The nanobody studied here covers a mostly helical surface of its target, a glutaredoxin domain-containing protein: the C-terminal helix, part of an earlier helix, and the strands and loops beside them.

Target sequence: MLEIFGWDPEDFRCGPCLKAKRLAETRGMVYDFIPLAKEKIEENHALNREELEKRMAEHAIELKTLPQIFFDGKLIGGFDDFKAKIQALEEERWNRM

Starting nanobody: QWQLVESGGGLVQAGGSLRLSCTASGFPVSTSVTGWYRQTAGNEREWVAFITSLGVKRYADSVKGRFTISRDNAKNTVYLQMNSLKPEDTAVYYCAAILLTLFDPNDPSIVYWGQGTPVTVSS

In silico complex, binder last:
């Protein structure tokens, strides 16, 4: 299960967050988008930030930027890491043909 | 219904050039890894070149510097420009595409193959 923690578009425009969602959608990957906020923080945003900080701490990583992307609970990283993982999977599959 | 259609093969003298085309229908090449394998009689297929969904290009050592892969998303087509052709490049060239449907290296993926286009390089 792919999980994308990112800035709520109603609060803050995040280009990499939008690109991550689009990348998953164009490949038909099922994902959950989990919104955080900077300015218009609502109850769900606070809970989502607490969860993300907990998961990042479990990986010994301080939360610094969004998006942060997980697959089956394992941290992939930000948008660049998501692209790199897709690239690696595609090359691996090509080489196994 | 999906398919891949190759074109551009034929007979060419050593040192010459050919451009192969692979046009997809039923899925976008922009979301797949697409490229070419080739096969000579009695041998296993060998990969030649591919372009990933993110636009990264890879080449077999035997063709580096001579072949160039490219993609035109608007025409849903991948090209292989083959320059400085040698007799050992003689093969049937197959377009192939892989669509990853799951984010897991162990999950099945969809693989499409073209019918093949013969290339003969005479000495």
């Amino acid at each position: 299960m792919l999980e994308i923690f990112g800035w709520d578009p109603e609060d803050f425009r995040c280009g990499p967050c939008l690109k991550a969602k689009r990348l998953a959608e164009t490949r038909g990957m099922v994902y959950d988008f989990i919104p955080l906020a900077k300015e218009k923080i609502e109850e769900n945003h606070a809970l989502n930030r607490e969860e993300l900080e907990k998961r990042m701490a479990e990986h010994a990583i301080e939360l610094k930027t969004l998006p942060q992307i997980f697959f089956d609970g394992k941290l992939i990283g930000g948008f660049d890491d998501f692209k790199a993982k897709i690239q690696a999977l595609e090359e691996e599959r090509w080489n196994r043909m | 219904q999906w398919q891949l259609v190759e074109s551009g093969g034929g007979l060419v003298q050593a040192g010459g050039s050919l451009r192969l085309s692979c046009t997809a229908s039923g899925f976008p090449v922009s979301t797949s890894v697409t490229g070419w394998y080739r096969q000579t009689a009695g041998n296993e297929r060998e990969w030649v070149a591919f372009i990933t969904s993110l636009g990264v290009k890879r080449y077999a050592d035997s063709v580096k510097g001579r072949f160039t892969i490219s993609r035109d998303n608007a025409k849903n087509t991948v090209y292989l420009q083959m320059n400085s052709l040698k007799p050992e490049d003689t093969a049937v060239y197959y377009c192939a595409a892989i669509l990853l449907t799951l984010f897991d290296p162990n999950d099945p993926s969809i693989v499409y193959w073209g019918q093949g286009t013969p290339v003969t390089v005479s000495s």

All structures are computer models, and the effects on binding are predicted from those models, not measured. Numbering is sequential along each chain and follows no antibody scheme. Each round makes substitutions in the template, the best design so far, and is judged against it.

Round 1, R58N/F103L, ranks level with the starting design, which remains the template. Framework Arg58 forms a salt bridge with target Glu91, which asparagine hardly reaches. In CDR3, Phe103 sits in a hydrophobic patch on the target; leucine keeps Met29, Phe71 and Phe82 there, trading Ile76, Lys85 and Ile86 for Leu89. Neither the bridge nor the ring appears essential.

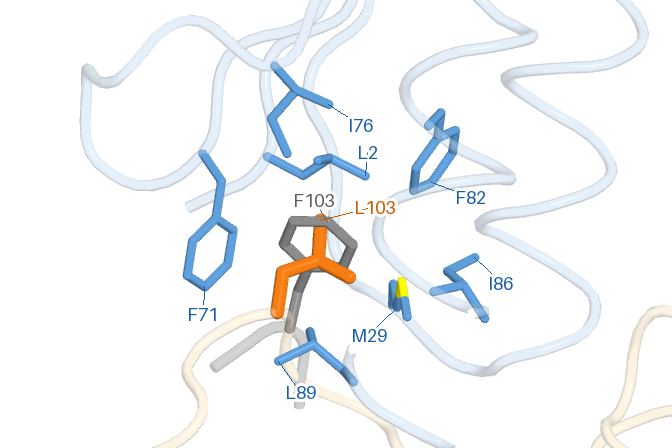
F103L beside target Met29, Phe71 and Phe82, with the old side chain gray, the new one orange and target residues blue. In every panel, a dashed line is a polar contact in that particular model; the text goes by what most predictions agree on, which may be fewer bonds.

Round 2, L102T, is favored by the calculation and becomes the template. This CDR3 leucine has no stable contact, and threonine only grazes target Met29 and Phe71, while binder Leu54 and Pro105 lose contacts. The contacts do not explain the gain.

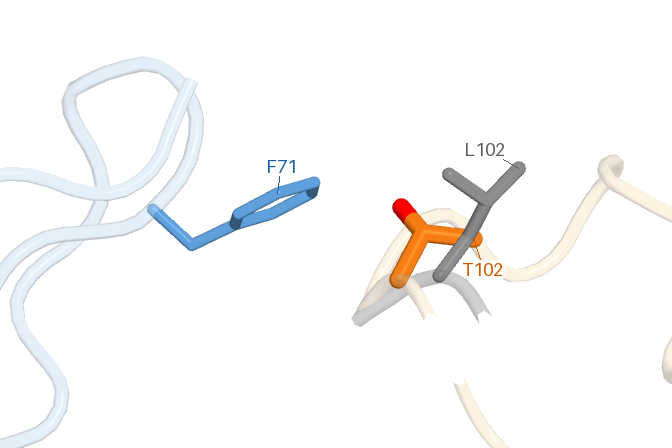
L102T near target Phe71.

Round 3, L54Y/V56T/P105D, leaves the ranking and the template unchanged. In CDR2, Tyr54 adds target Ile86 to the existing Lys83 contact, and Thr56 hydrogen-bonds to target Gln87 where valine packs. In CDR3, Asp105 gains a salt bridge with target Arg96 but lies near target Glu92, so attraction and repulsion may cancel.

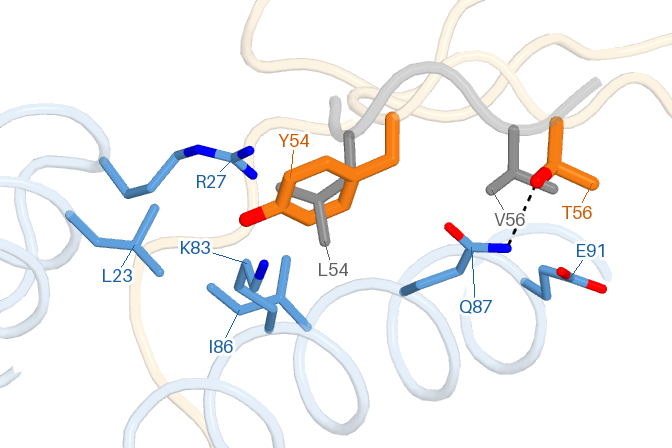
L54Y and V56T with target Lys83, Ile86 and Gln87.

Round 4, I98L, is expected to be a stronger binder and is carried forward. Both isomers at this CDR3 position rest against target Arg93, Trp94 and Met97. Elsewhere, binder Trp47 gains a hydrogen bond to target Asn95, Leu100 reaches target Ile86, and the Thr102 backbone bonds to target Arg93. Moving the side-chain branch outward may let the surrounding interface settle more closely.

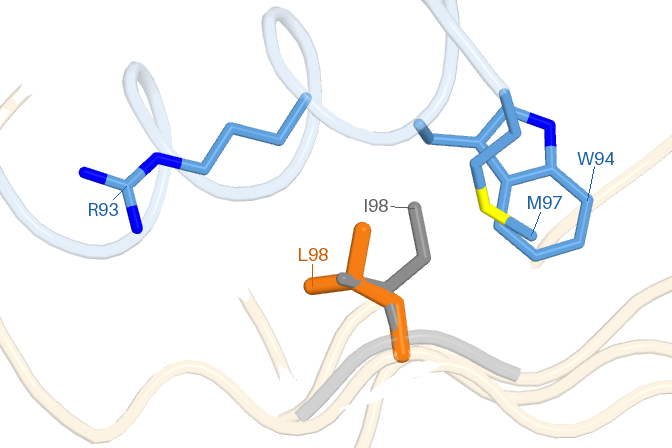
I98L against target Arg93, Trp94 and Met97.

Round 5, T101W, makes no appreciable difference and is not kept. Like threonine, tryptophan at this CDR3 position merely brushes target Arg27, Gly28 and Met29. Its large ring apparently finds little to bury itself against.

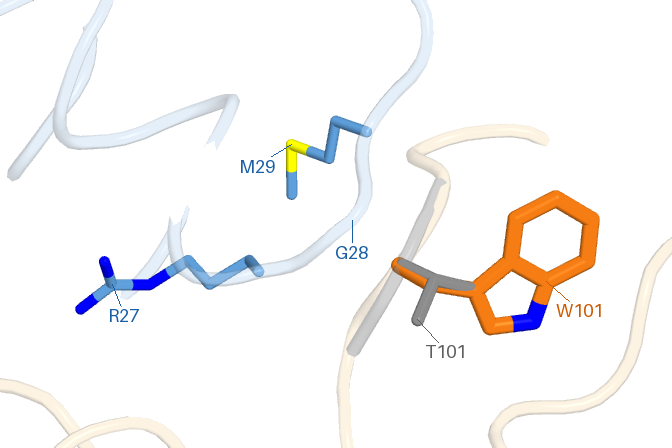
T101W near target Arg27, Gly28 and Met29.

Round 6, T31Q/A96V/T102W, ranks far worse. Each new side chain adds packing: CDR1 Gln31 on target Thr26, and CDR3 Val96 and Trp102 on target Met97 and Met29, respectively. However, target Trp94 loses its backbone hydrogen bond with binder Tyr37 and its contact with Leu98, and the bond from Trp47 to target Asn95 disappears. Extra bulk may disturb the fit around Trp94, though no single substitution can be blamed.

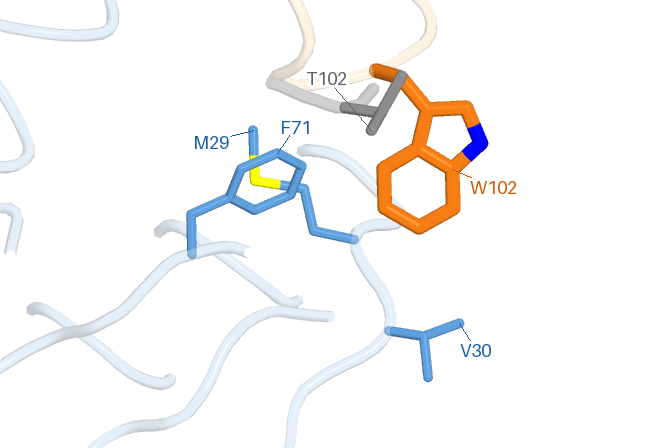
T102W with target Met29, Val30 and Phe71.

Round 7, S53W, is strongly disfavored. Ser53 in CDR2 hydrogen-bonds to target Arg27 and Glu90, and its backbone makes a further bond to Glu90. Tryptophan spreads over those residues and target Leu23, Lys83 and Ile86 but makes none of these bonds, and binder Leu54 loses its hold on Lys83. Broad packing seems a poor exchange for a small hydroxyl fitted between charged partners.

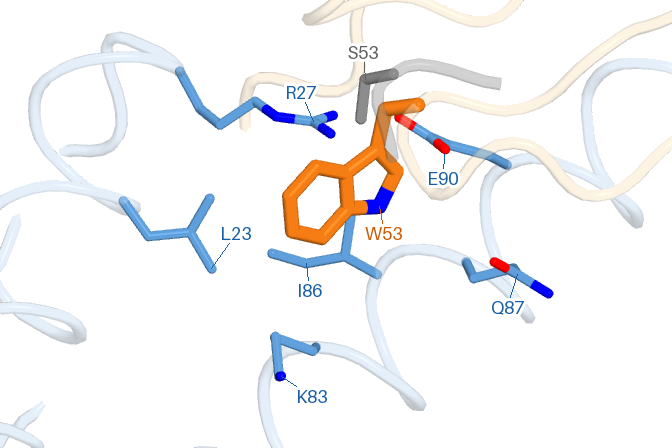
S53W among target Leu23, Arg27, Lys83, Ile86 and Glu90.

In round 8, F50I/T102Y/F103T is expected to be a much weaker binder. Ile50 in CDR2 keeps target Trp94 but loses Glu91. Tyr102 gains broad packing and a hydrogen bond to target Glu90, whereas Thr103 all but vacates the hydrophobic patch that phenylalanine fills. Leaving that patch uncovered is a plausible cause, although the substitutions are not tested separately.

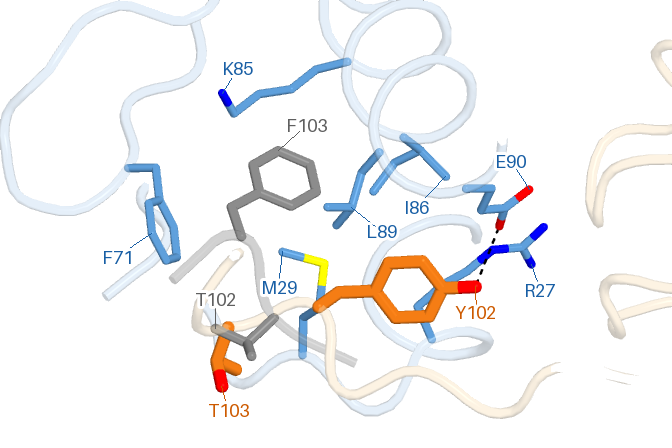
F103T and T102Y with target Met29, Phe71, Ile86, Leu89 and Glu90.

Round 9, L54F, ties with the template, still the design from round 4. Leucine touches target Lys83, and phenylalanine extends to target Leu23, Ile86 and Gln87 as well. As with the earlier tyrosine, more contact here brings no evident benefit.

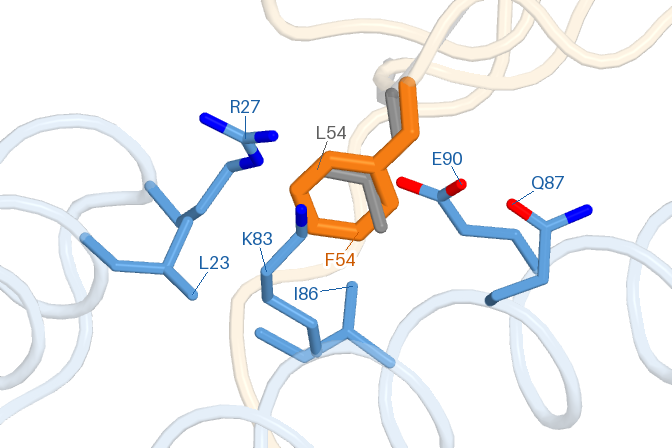
L54F beside target Leu23, Lys83, Ile86 and Gln87.

Round 10, L98D, ranks worse. Aspartate forms a salt bridge with target Arg93 but gives up leucine's packing on that residue, Trp94 and Met97. Hydrogen bonds from binder Trp47, Thr102 and Asp104 also go. An ion pair probably cannot repay the cost of placing a charge against this largely nonpolar surface.

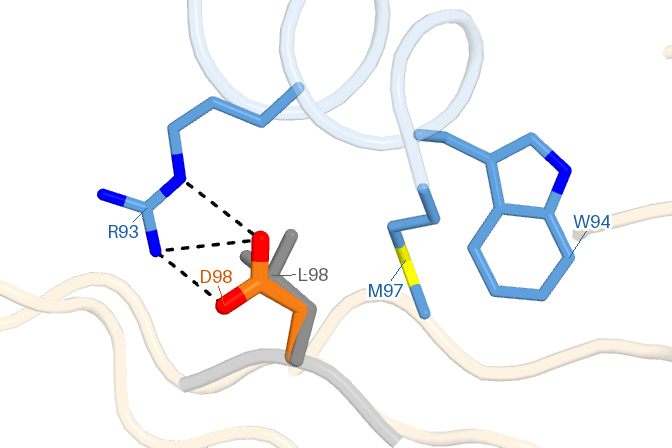
L98D against target Arg93, Trp94 and Met97.

Round 11, T34V/L54E/D104Y, is disfavored. Position 34 in CDR1 scarcely meets target Trp94 with either side chain. Glu54 keeps target Lys83 and adds a salt bridge with Arg27, while CDR3 Tyr104 keeps target Phe71 and adds hydrogen bonds to target Asp72 and the Met1 backbone. These apparent gains leave the decline unexplained.

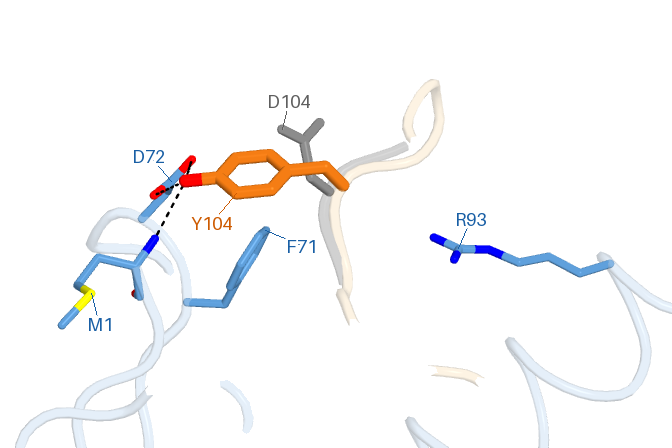
D104Y with target Met1, Phe71, Asp72 and Arg93.

Round 12, S53R/R58S/S109R, ranks far worse. The variant cannot be placed reliably on the target, so its contacts are unknown. It replaces the side chains behind several polar links: Ser53 to target Arg27 and Glu90, Arg58 to target Glu91, and CDR3 Ser109 to target Arg93. Both new arginines would lie near target arginines, which suggests crowding or repulsion.

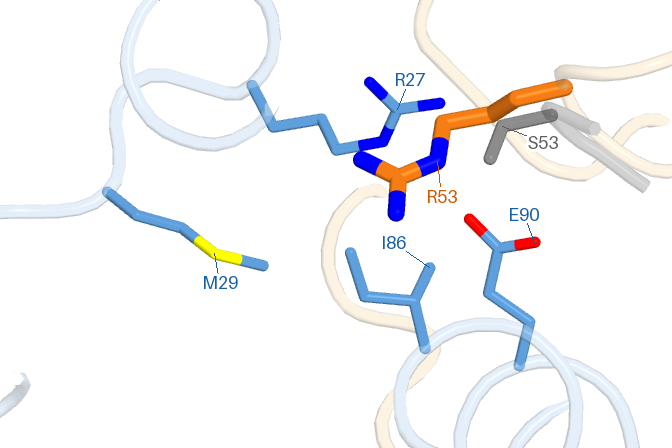
S53R, laid onto the template's pose, near target Arg27, Met29, Ile86 and Glu90.

With R58Q in round 13, the calculation shows no preference, and the template stays. Glutamine still lies against target Glu91 and replaces the salt bridge with a hydrogen bond. The positive charge again looks dispensable.

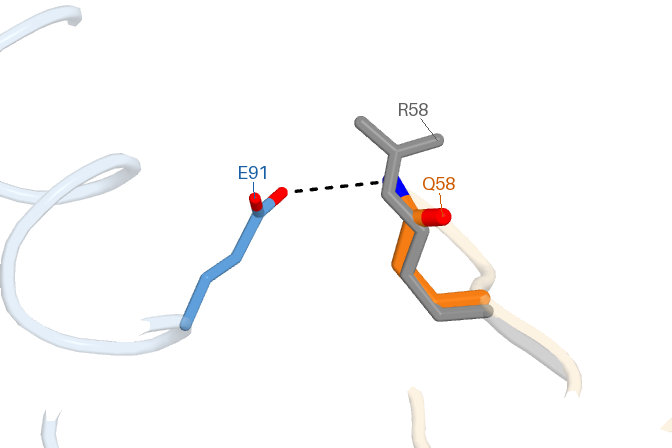
R58Q beside target Glu91.

Round 14, L100I/F103L, ranks about the same and is set aside. In CDR3, Ile100 keeps target Leu89 and Glu90 but loses Met29, Ile86 and Arg93, while Leu103 covers most of the hydrophobic patch. Conservative nonpolar substitutions seem tolerated here.

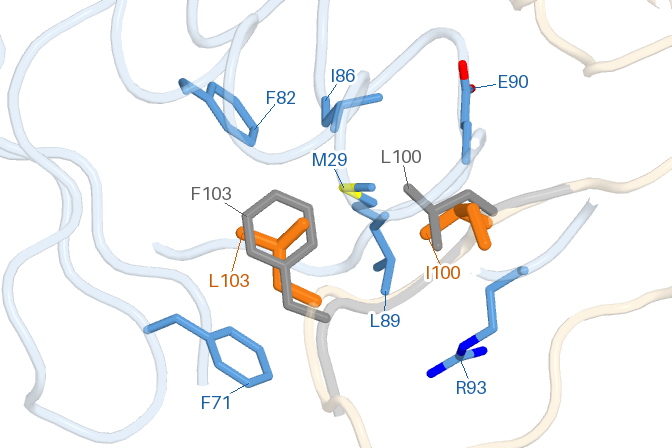
F103L and L100I with target Met29, Phe71, Phe82, Leu89 and Glu90.

Round 15, F103L/S109G, ranks better and gives a new template. Leu103 retains all of phenylalanine's partners except target Ile86. Gly109 gives up serine's hydrogen bond to target Arg93, which now bonds to the backbones of binder Pro105 and Asp107, and Leu100 loses some packing. Since F103L also appears in two neutral variants, glycine may be helping CDR3 rearrange, but only the pair is shown to be favored.

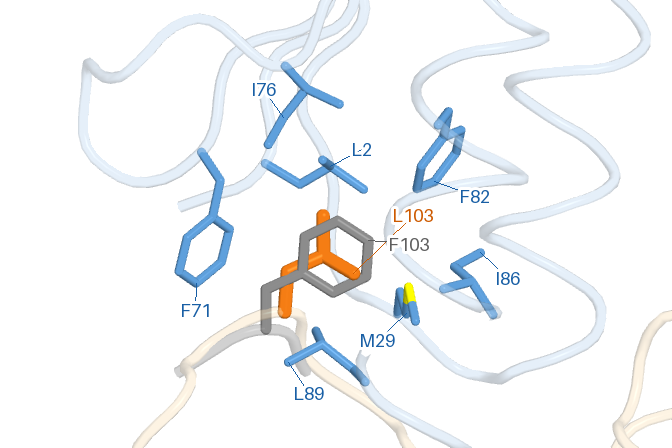
F103L among target Met29, Phe71, Ile76, Phe82 and Leu89.

In round 16, S32R/V33A/R58N is expected to be a stronger binder and replaces the template. In CDR1, Arg32 just reaches target Thr26, where serine has no stable contact, and Ala33 preserves valine's packing on target Glu90 and Trp94. Asn58 loses the salt bridge with target Glu91. Meanwhile binder Tyr37 gains a hydrogen bond to the target Met97 backbone, and Leu99 meets target Arg27. The smaller alanine may allow a closer approach, but the credit belongs to the set.

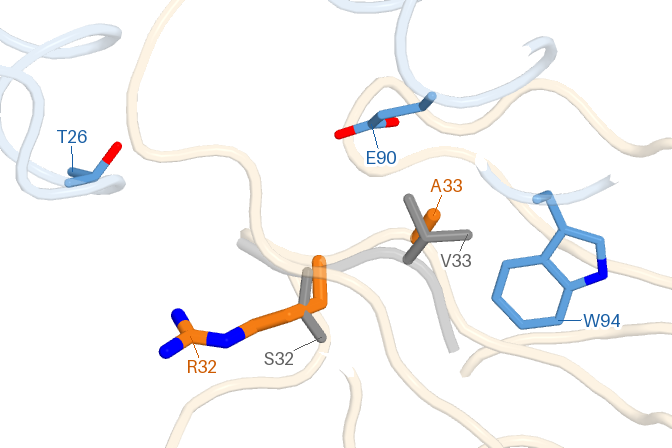
V33A and S32R with target Thr26, Glu90 and Trp94.

Round 17, F50Y, is neither favored nor disfavored and is not adopted. Both rings lie against target Glu91 and Trp94. Binder Asn58 gains a hydrogen bond to Glu91 and Leu98 reaches target Glu90, but the added hydroxyl finds no partner on the target.

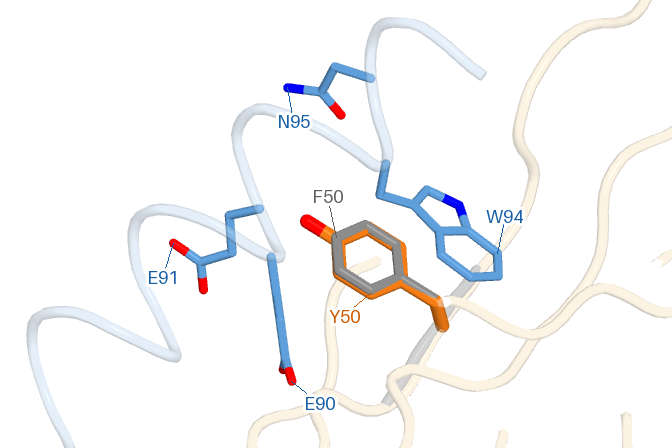
F50Y beside target Glu90, Glu91, Trp94 and Asn95.

The best design is the template from round 16. It carries S32R/V33A/R58N/I98L/L102T/F103L/S109G, has a confidently modelled interface, and ranks far better than the start.

Its sequence: QWQLVESGGGLVQAGGSLRLSCTASGFPVSTRATGWYRQTAGNEREWVAFITSLGVKNYADSVKGRFTISRDNAKNTVYLQMNSLKPEDTAVYYCAALLLTTLDPNDPGIVYWGQGTPVTVSS

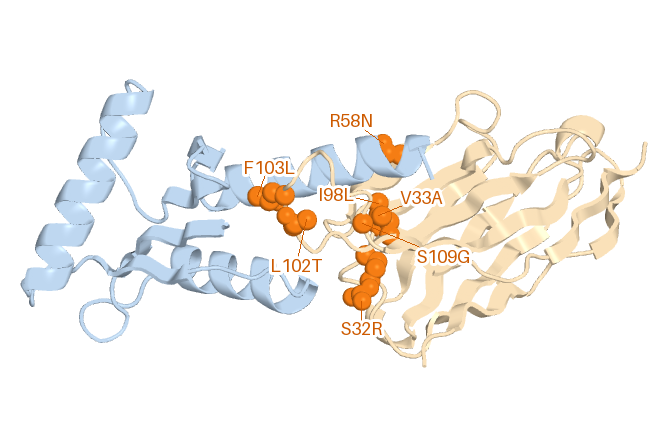
The whole final complex, with the target pale blue, the binder pale orange and side chains that differ from the start as orange spheres.

The predictions favor a binder that surrounds target Trp94 and Met97 with nonpolar and aromatic side chains. Leucine at binder position 98 ranks above both isoleucine and aspartate, and is joined by Tyr37, Trp47, Val111, Trp113, phenylalanine or tyrosine at 50, and alanines at 33 and 96. They also favor serine at 53, hydrogen-bonded to target Arg27 and Glu90, and leucine or phenylalanine at 103, covering the patch around target Met29, Phe71 and Phe82. In CDR3, threonine is preferred to leucine at 102, and glycine at 109 is favored alongside Leu103.

Binder positions 58 and 101 tolerate change, and 54 accepts aromatic rings. The predictions argue against bulk at 53 and a negative charge at 98 and, less certainly because the substitutions come in groups, against a small polar residue at 103 or large rings at 102. Extra contacts or a new salt bridge do not by themselves predict stronger binding.